User: The target is the phage protein Gp138 N-terminal domain-containing protein from Pseudomonadota.

Target sequence: MLNDIQTRIKSLFDHVDGAANVRDAIGQPIQRASVAFVVPVRERPAPNGRDVDIGQPLQEMIVTFGVVIGIKSVNDSTGNKAITTLESYRTNLRNSLYGWKPNAAYEPILLGDGDLVAFASGGLWWVDRFTTNTWYQGVNG

Starting minibinder sequence: GPFEGISGEEAGDIAALVLIFEALYGDAEDVEEAVDDFLEAVPFDDPEDTKRRMLMVIRQRRQ

Modelled complex:
Amino acid sequence: MLNDIQTRIKSLFDHVDGAANVRDAIGQPIQRASVAFVVPVRERPAPNGRDVDIGQPLQEMIVTFGVVIGIKSVNDSTGNKAITTLESYRTNLRNSLYGWKPNAAYEPILLGDGDLVAFASGGLWWVDRFTTNTWYQGVNG
Amino acid sequence: GPFEGISGEEAGDIAALVLIFEALYGDAEDVEEAVDDFLEAVPFDDPEDTKRRMLMVIRQRRQ
């Protein structure tokens, strides 16, 4: 699922990567106009998610992931250009993911909270959260 | 403090990491469990030391 999300949004940012590269990216100036990192957050059973007995157990899971966005800012003493640029990237990101099924095992993605992380010299960092649901079918029965 | 024994650059990385953690996991009921989950997704060389420092920074921020 996370690789499908990276592939889906790859055209929206100058660079897209997974969670393992977040640490190195934070420690360095943003070198491209935009970067995004897809980060797993949690997986939890849905409330009352076990509702079908068809001879095998079936359980609904709520899956949360985040997209950490970095936007390069140049000649932007107030940060206003970076904020305007971020709004455009966030609009494109949310339009790309909202209602889209990552694969056949997952429900369409829903929007979650968004939060400003930091202004740093040379850029702006933001996090958007998203959720989806998946159905796990047990093999014991 | 949370930054003793590390460089200023490393301290800045920890502070930024806490901000990203708060944005991703800030609604978590069990903060220590959430930091464990975060550090599994975003690996560090010394995850126990990093966890300890992050928890100290998180506590300071929530006062």

Advisor: All structures and binding effects discussed here are computed predictions, not measurements.

User: How does the binder fare with Y25Q+A28S+V42L?

Advisor: This candidate underperforms the starting reference in silico. In the reference, binder Tyr25 hydrogen-bonds to the backbone of target Pro40 and Val41, Ala28 grazes target Arg42, and Val42 rests against target Ala19 and Val22. The candidate has no reliable bound model, and no single mutation can be blamed.

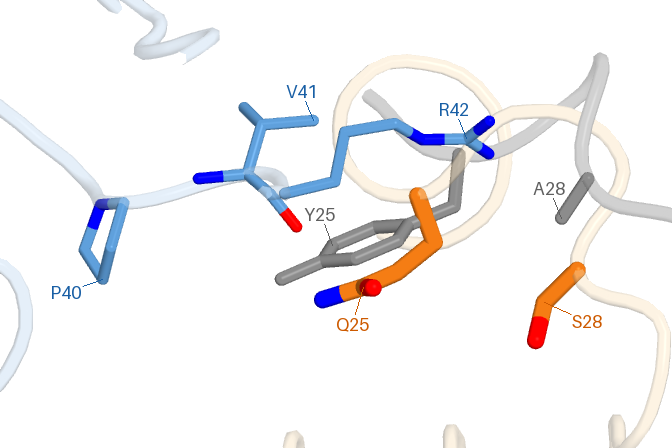
Y25Q+A28S near target Pro40, Val41 and Arg42, with old side chains gray, new ones orange and target residues blue. Throughout, dashed lines are the polar contacts of just the one model drawn; the text counts only contacts that most of the models share.

User: What about G26P?

Advisor: G26P is computed to be about neutral, so the reference stays. Binder Gly26, in a loop, has no stable contact, whereas proline leans on target Arg129. That gain may be offset by nearby losses: binder Asp27's salt bridges to target Arg42 and Arg129, and binder Tyr25's hydrogen bond to target Pro40.

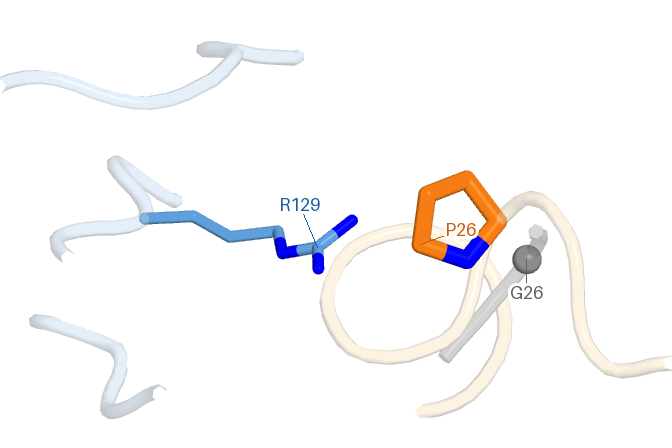
G26P beside target Arg129.

User: And V42A?

Advisor: V42A is computed to be unfavorable. The binder's loop valine covers Ala19 and Val22 on a target helix. Alanine is probably too small to do so, though this candidate cannot be placed with confidence.

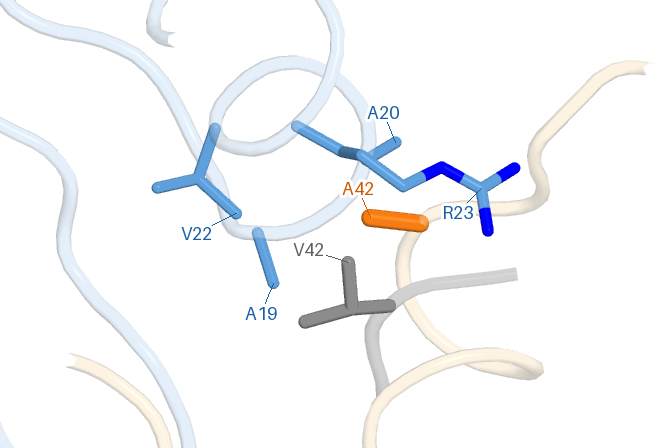
V42A with target Ala19, Ala20, Val22 and Arg23.

User: What does A16M do?

Advisor: A16M outperforms the reference by a wide margin in silico and replaces it. Ala16, on the binder's first helix, only brushes target Ile26. Methionine lies against Ile26 and reaches Val117, Ala118, Ala120 and Trp125 on the target's strands. Its long, flexible side chain appears to fill a vacant hydrophobic space, outweighing binder Ile20's lost contact with target Ile26.

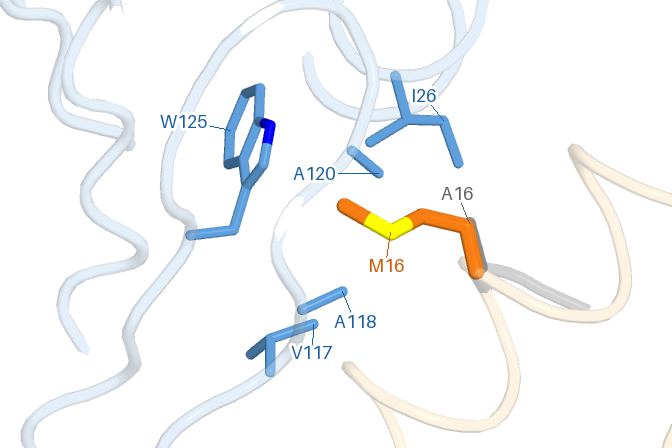
A16M among target Ile26, Val117, Ala118, Ala120 and Trp125.

User: With Met16 in place, how does V42W do?

Advisor: V42W is computed to be strongly unfavorable. Binder Val42 touches target Val22 in this reference, and tryptophan adds target Ala19 and Val39. However, binder Met16 loses target Val117 and Ala120, suggesting that the bulky ring shifts the binder at the expense of better packing.

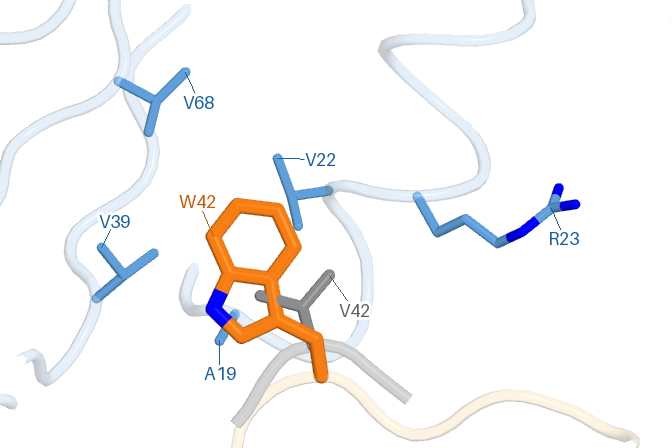
V42W with target Ala19, Val22, Arg23, Val39 and Val68.

User: What happens with I20M+L24S+D27H?

Advisor: The combination underperforms badly in silico. In the reference, binder Ile20 meets target Val68 and Val117, Leu24 covers target Val39, Val41 and Val127, and Asp27 pairs with target Arg42 and Arg129. No dependable pose emerges for the candidate. A small polar serine plausibly suits those valines poorly, but its effect is not isolated.

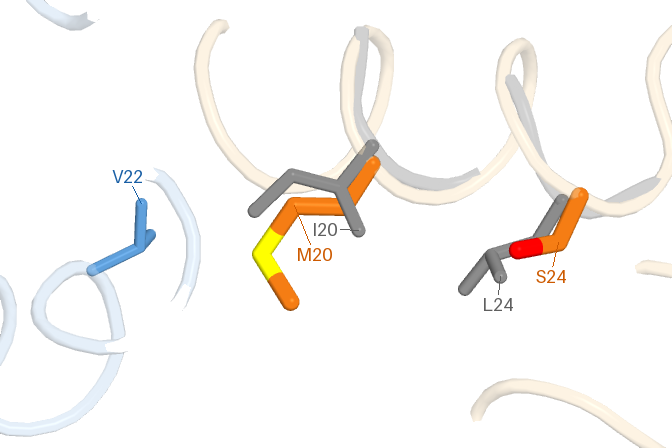
I20M+L24S with target Val22, the old binder overlaid on the new pose.

User: How about L24I+A41W+F44E?

Advisor: This set is computed to be highly unfavorable. Binder Ile24 loses leucine's contact with target Val39. On the binder's second helix, Trp41 extends alanine's contact with target Pro40 to Ala19, Val22 and Val39, while binder Glu44 replaces packing against target Arg23 with a salt bridge. Meanwhile, binder Met16 loses target Val117, Ala120 and Trp125, which may cost more than the additions supply.

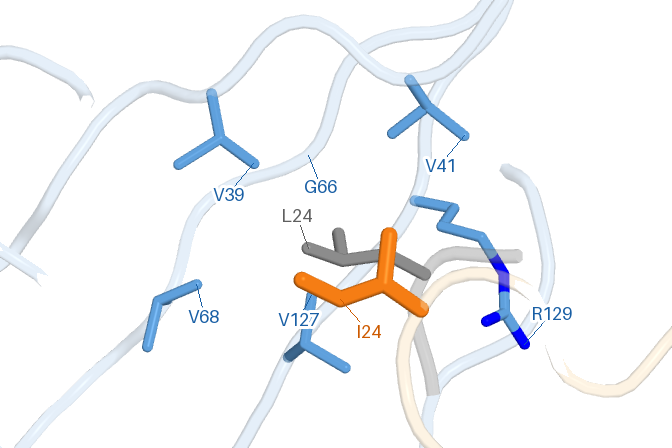
L24I with target Val39, Val41, Gly66, Val68, Val127 and Arg129.

User: What is the effect of M16Q?

Advisor: In silico, M16Q greatly underperforms the reference. Of methionine's target partners, glutamine keeps only Ile26, and binder Ile20 loses target Val68. Glutamine and methionine are similar in length, so this site seems to need nonpolar character as well as reach.

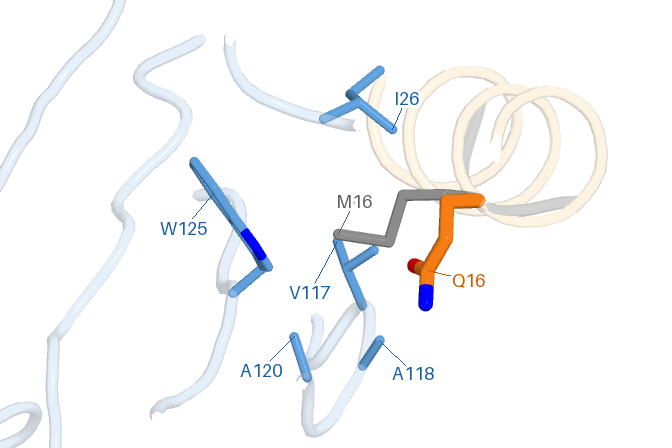
M16Q with target Ile26, Val117, Ala118, Ala120 and Trp125.

User: And V42M?

Advisor: The mutation is computed to be unfavorable. Methionine keeps valine's contact with target Val22 and adds Ala19 and Val39, but binder Leu24 loses its backbone hydrogen bond to target Arg129. As with tryptophan, extra bulk here may disturb the fit elsewhere.

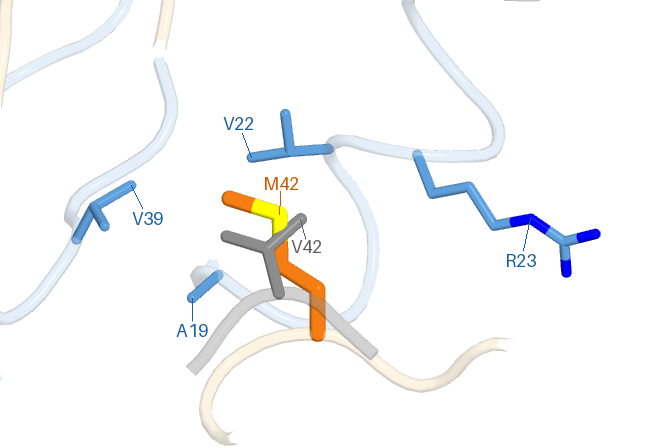
V42M beside target Ala19, Val22, Arg23 and Val39.

User: How does L17W+L24I+D27Y compare?

Advisor: It underperforms severely in silico. The mutations alter binder Leu17, which touches target Ile26, along with Leu24 on the target's valine patch and Asp27 at its arginines. Tyrosine cannot form aspartate's salt bridges, but without a trustworthy pose the cause remains open.

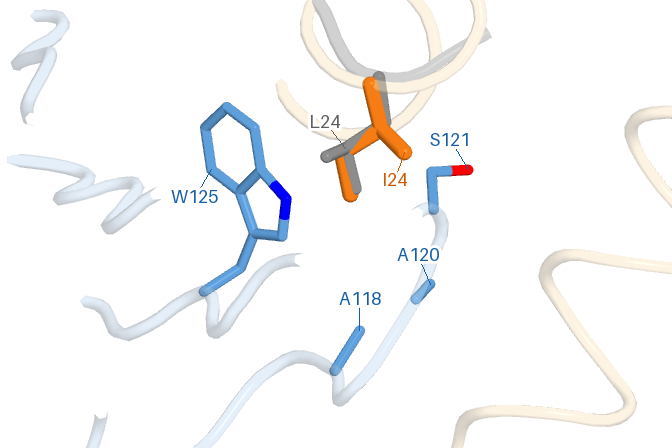
L24I with target Ala118, Ala120, Ser121 and Trp125, the old binder overlaid on the new pose.

User: What about D13V+A15M+G26P?

Advisor: This candidate outperforms in silico and becomes the reference. Binder position 13 trades a salt bridge with target Arg23 for nonpolar contact with target Ile26, which binder Ile20 also regains. Binder Pro26 meets target Arg129, while position 15 has no lasting contact before or after. The binder gives up Leu24's hydrogen bond and Asp27's salt bridge to target Arg129, plus Tyr25's hydrogen bond to target Pro40. Better packing around Ile26 is a plausible explanation, though no mutation can take sole credit.

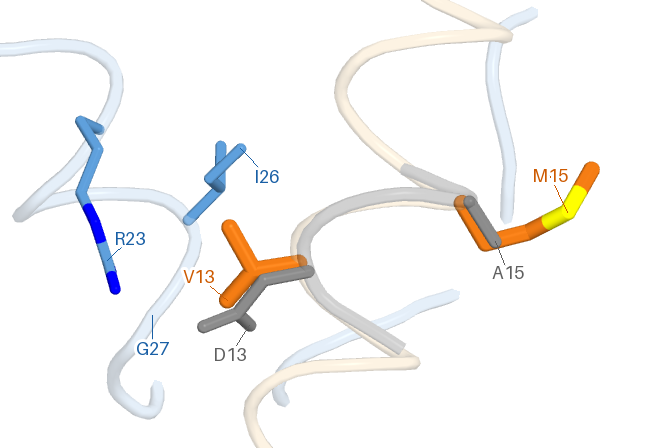
D13V+A15M near target Arg23, Ile26 and Gly27.

User: On that background, what does L24K+A41F+F44R do?

Advisor: It is computed to be very unfavorable, with no credible bound arrangement. In the reference, binder Leu24 sits on the target's valines, Ala41 on target Pro40 and Phe44 on target Arg23. Lysine would bring charge to a hydrophobic patch and arginine would face a like charge, either of which could contribute.

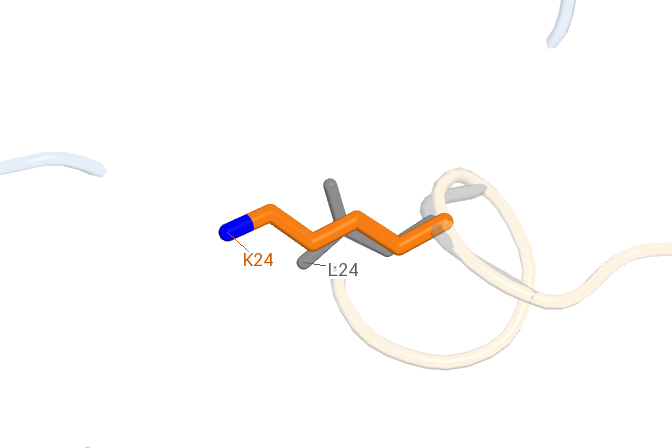
L24K, the old binder overlaid on the new pose, with no target residue near enough to draw.

User: And F44Q alone?

Advisor: F44Q is computed to be favorable and joins the reference. Phenylalanine in this binder loop simply rests against target Arg23, whereas glutamine keeps that contact and adds a hydrogen bond, which likely suits the charged partner better. Binder Leu24 also recovers its backbone hydrogen bond to target Arg129.

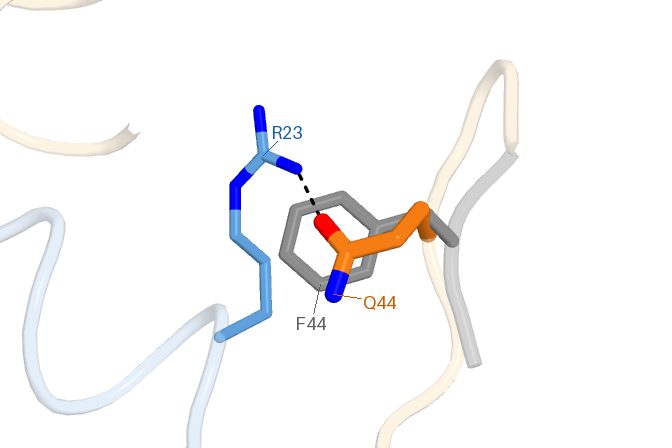
F44Q beside target Arg23.

User: What happens with M16F?

Advisor: M16F comes out about level in silico, so methionine stays. Both side chains contact target Ile26, Val117, Ala120 and Trp125, suggesting that a large hydrophobic residue serves here whether flexible or aromatic.

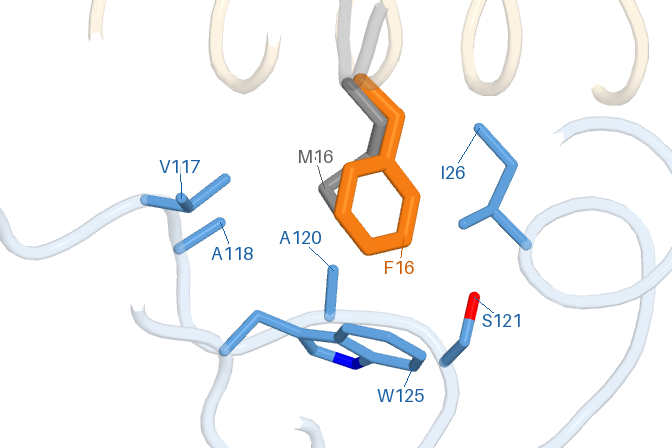
M16F among target Ile26, Val117, Ala118, Ala120, Ser121 and Trp125.

User: How does L24V fare?

Advisor: L24V underperforms by a large margin in silico. Binder Leu24 spans target Val39, Val41, Gly66 and Val127. Valine retains only Val41 and Val127, and the backbone hydrogen bond to target Arg129 disappears. Although hydrophobic, it seems too short to cover the patch.

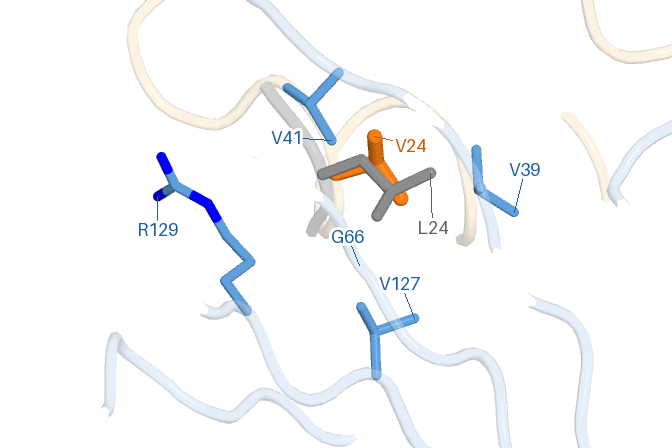
L24V with target Val39, Val41, Gly66, Val127 and Arg129.

User: And L24E?

Advisor: Glutamate is computed to be strongly unfavorable there. No reliable pose remains, probably because burying a carboxylate against the target valines that leucine covers is costly.

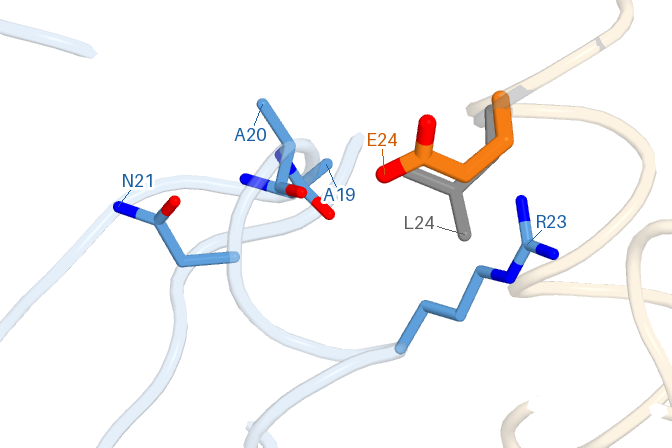
L24E with target Ala19, Ala20, Asn21 and Arg23, the old binder overlaid on the new pose.

User: What does P26Y do?

Advisor: P26Y roughly matches the reference in silico, and proline is kept. Tyrosine retains the contact with target Arg129 and hydrogen-bonds to target Asp113, while binder Asp27 regains salt bridges to target Arg42 and Arg129. The contacts do not explain the lack of benefit.

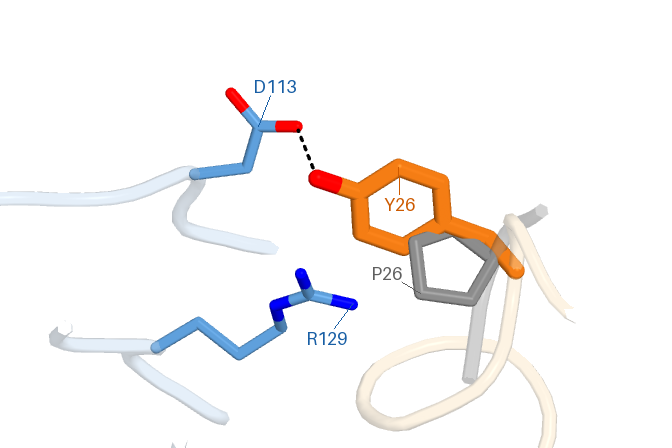
P26Y beside target Asp113 and Arg129.

User: How about L19F+A23P+P26D?

Advisor: In silico, this candidate underperforms heavily and cannot be positioned with confidence. In the reference, binder Leu19, Ala23 and Pro26 touch target Val117, Val127 and Arg129, respectively. Proline at 23 may distort the binder's first helix, though the other mutations could also matter.

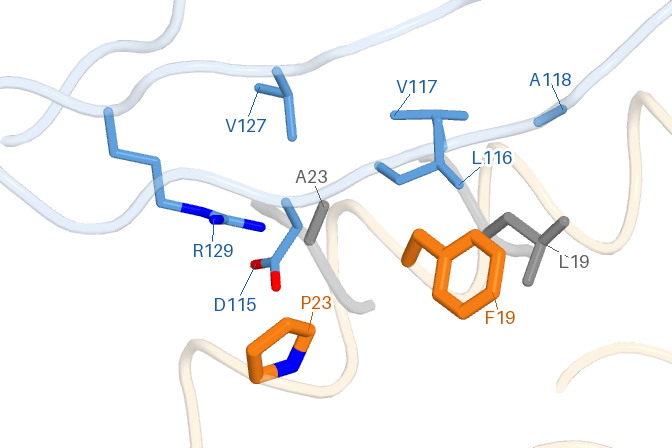
L19F+A23P with target Asp115, Leu116, Val117, Ala118, Val127 and Arg129.

User: Which design ranks highest overall?

Advisor: The one carrying D13V+A15M+A16M+G26P+F44Q, which far outperforms the start in silico and has a confidently modelled interface.

Its sequence: GPFEGISGEEAGVIMMLVLIFEALYPDAEDVEEAVDDFLEAVPQDDPEDTKRRMLMVIRQRRQ

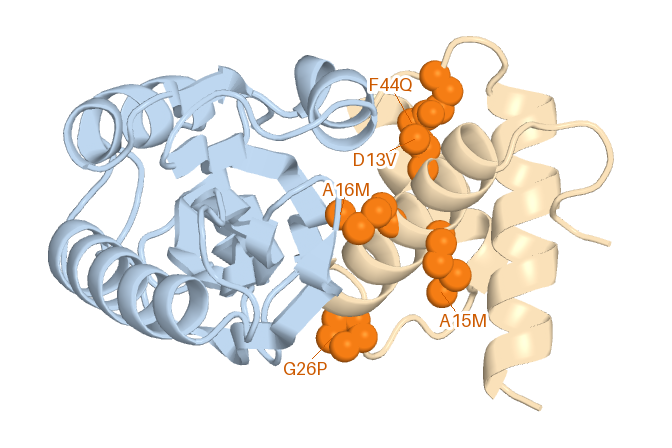
The whole final complex, with the target pale blue, the binder pale orange and side chains that differ from the start as orange spheres.

User: What does this target want from a binder?

Advisor: The predictions favor a hydrophobic face on the binder's first helix, anchored at positions 16 and 24. Position 16 needs a large nonpolar side chain, methionine or phenylalanine, between target Ile26 and Trp125. Position 24 does best with leucine across target Val39, Val41 and Val127. Binder Val13, Leu17, Leu19, Ile20 and Ala23 complete that face, and Tyr25 bonds to the target's backbone, though none is varied alone.

In the binder's loops, the predictions favor compact valine at 42 and glutamine at 44, facing target Arg23, while position 26 accepts glycine, proline or tyrosine. They argue against small or polar residues at 16, shorter or charged ones at 24, and either shrinking or enlarging Val42. Added contacts at the edge do not improve predicted binding when the central hydrophobic packing suffers.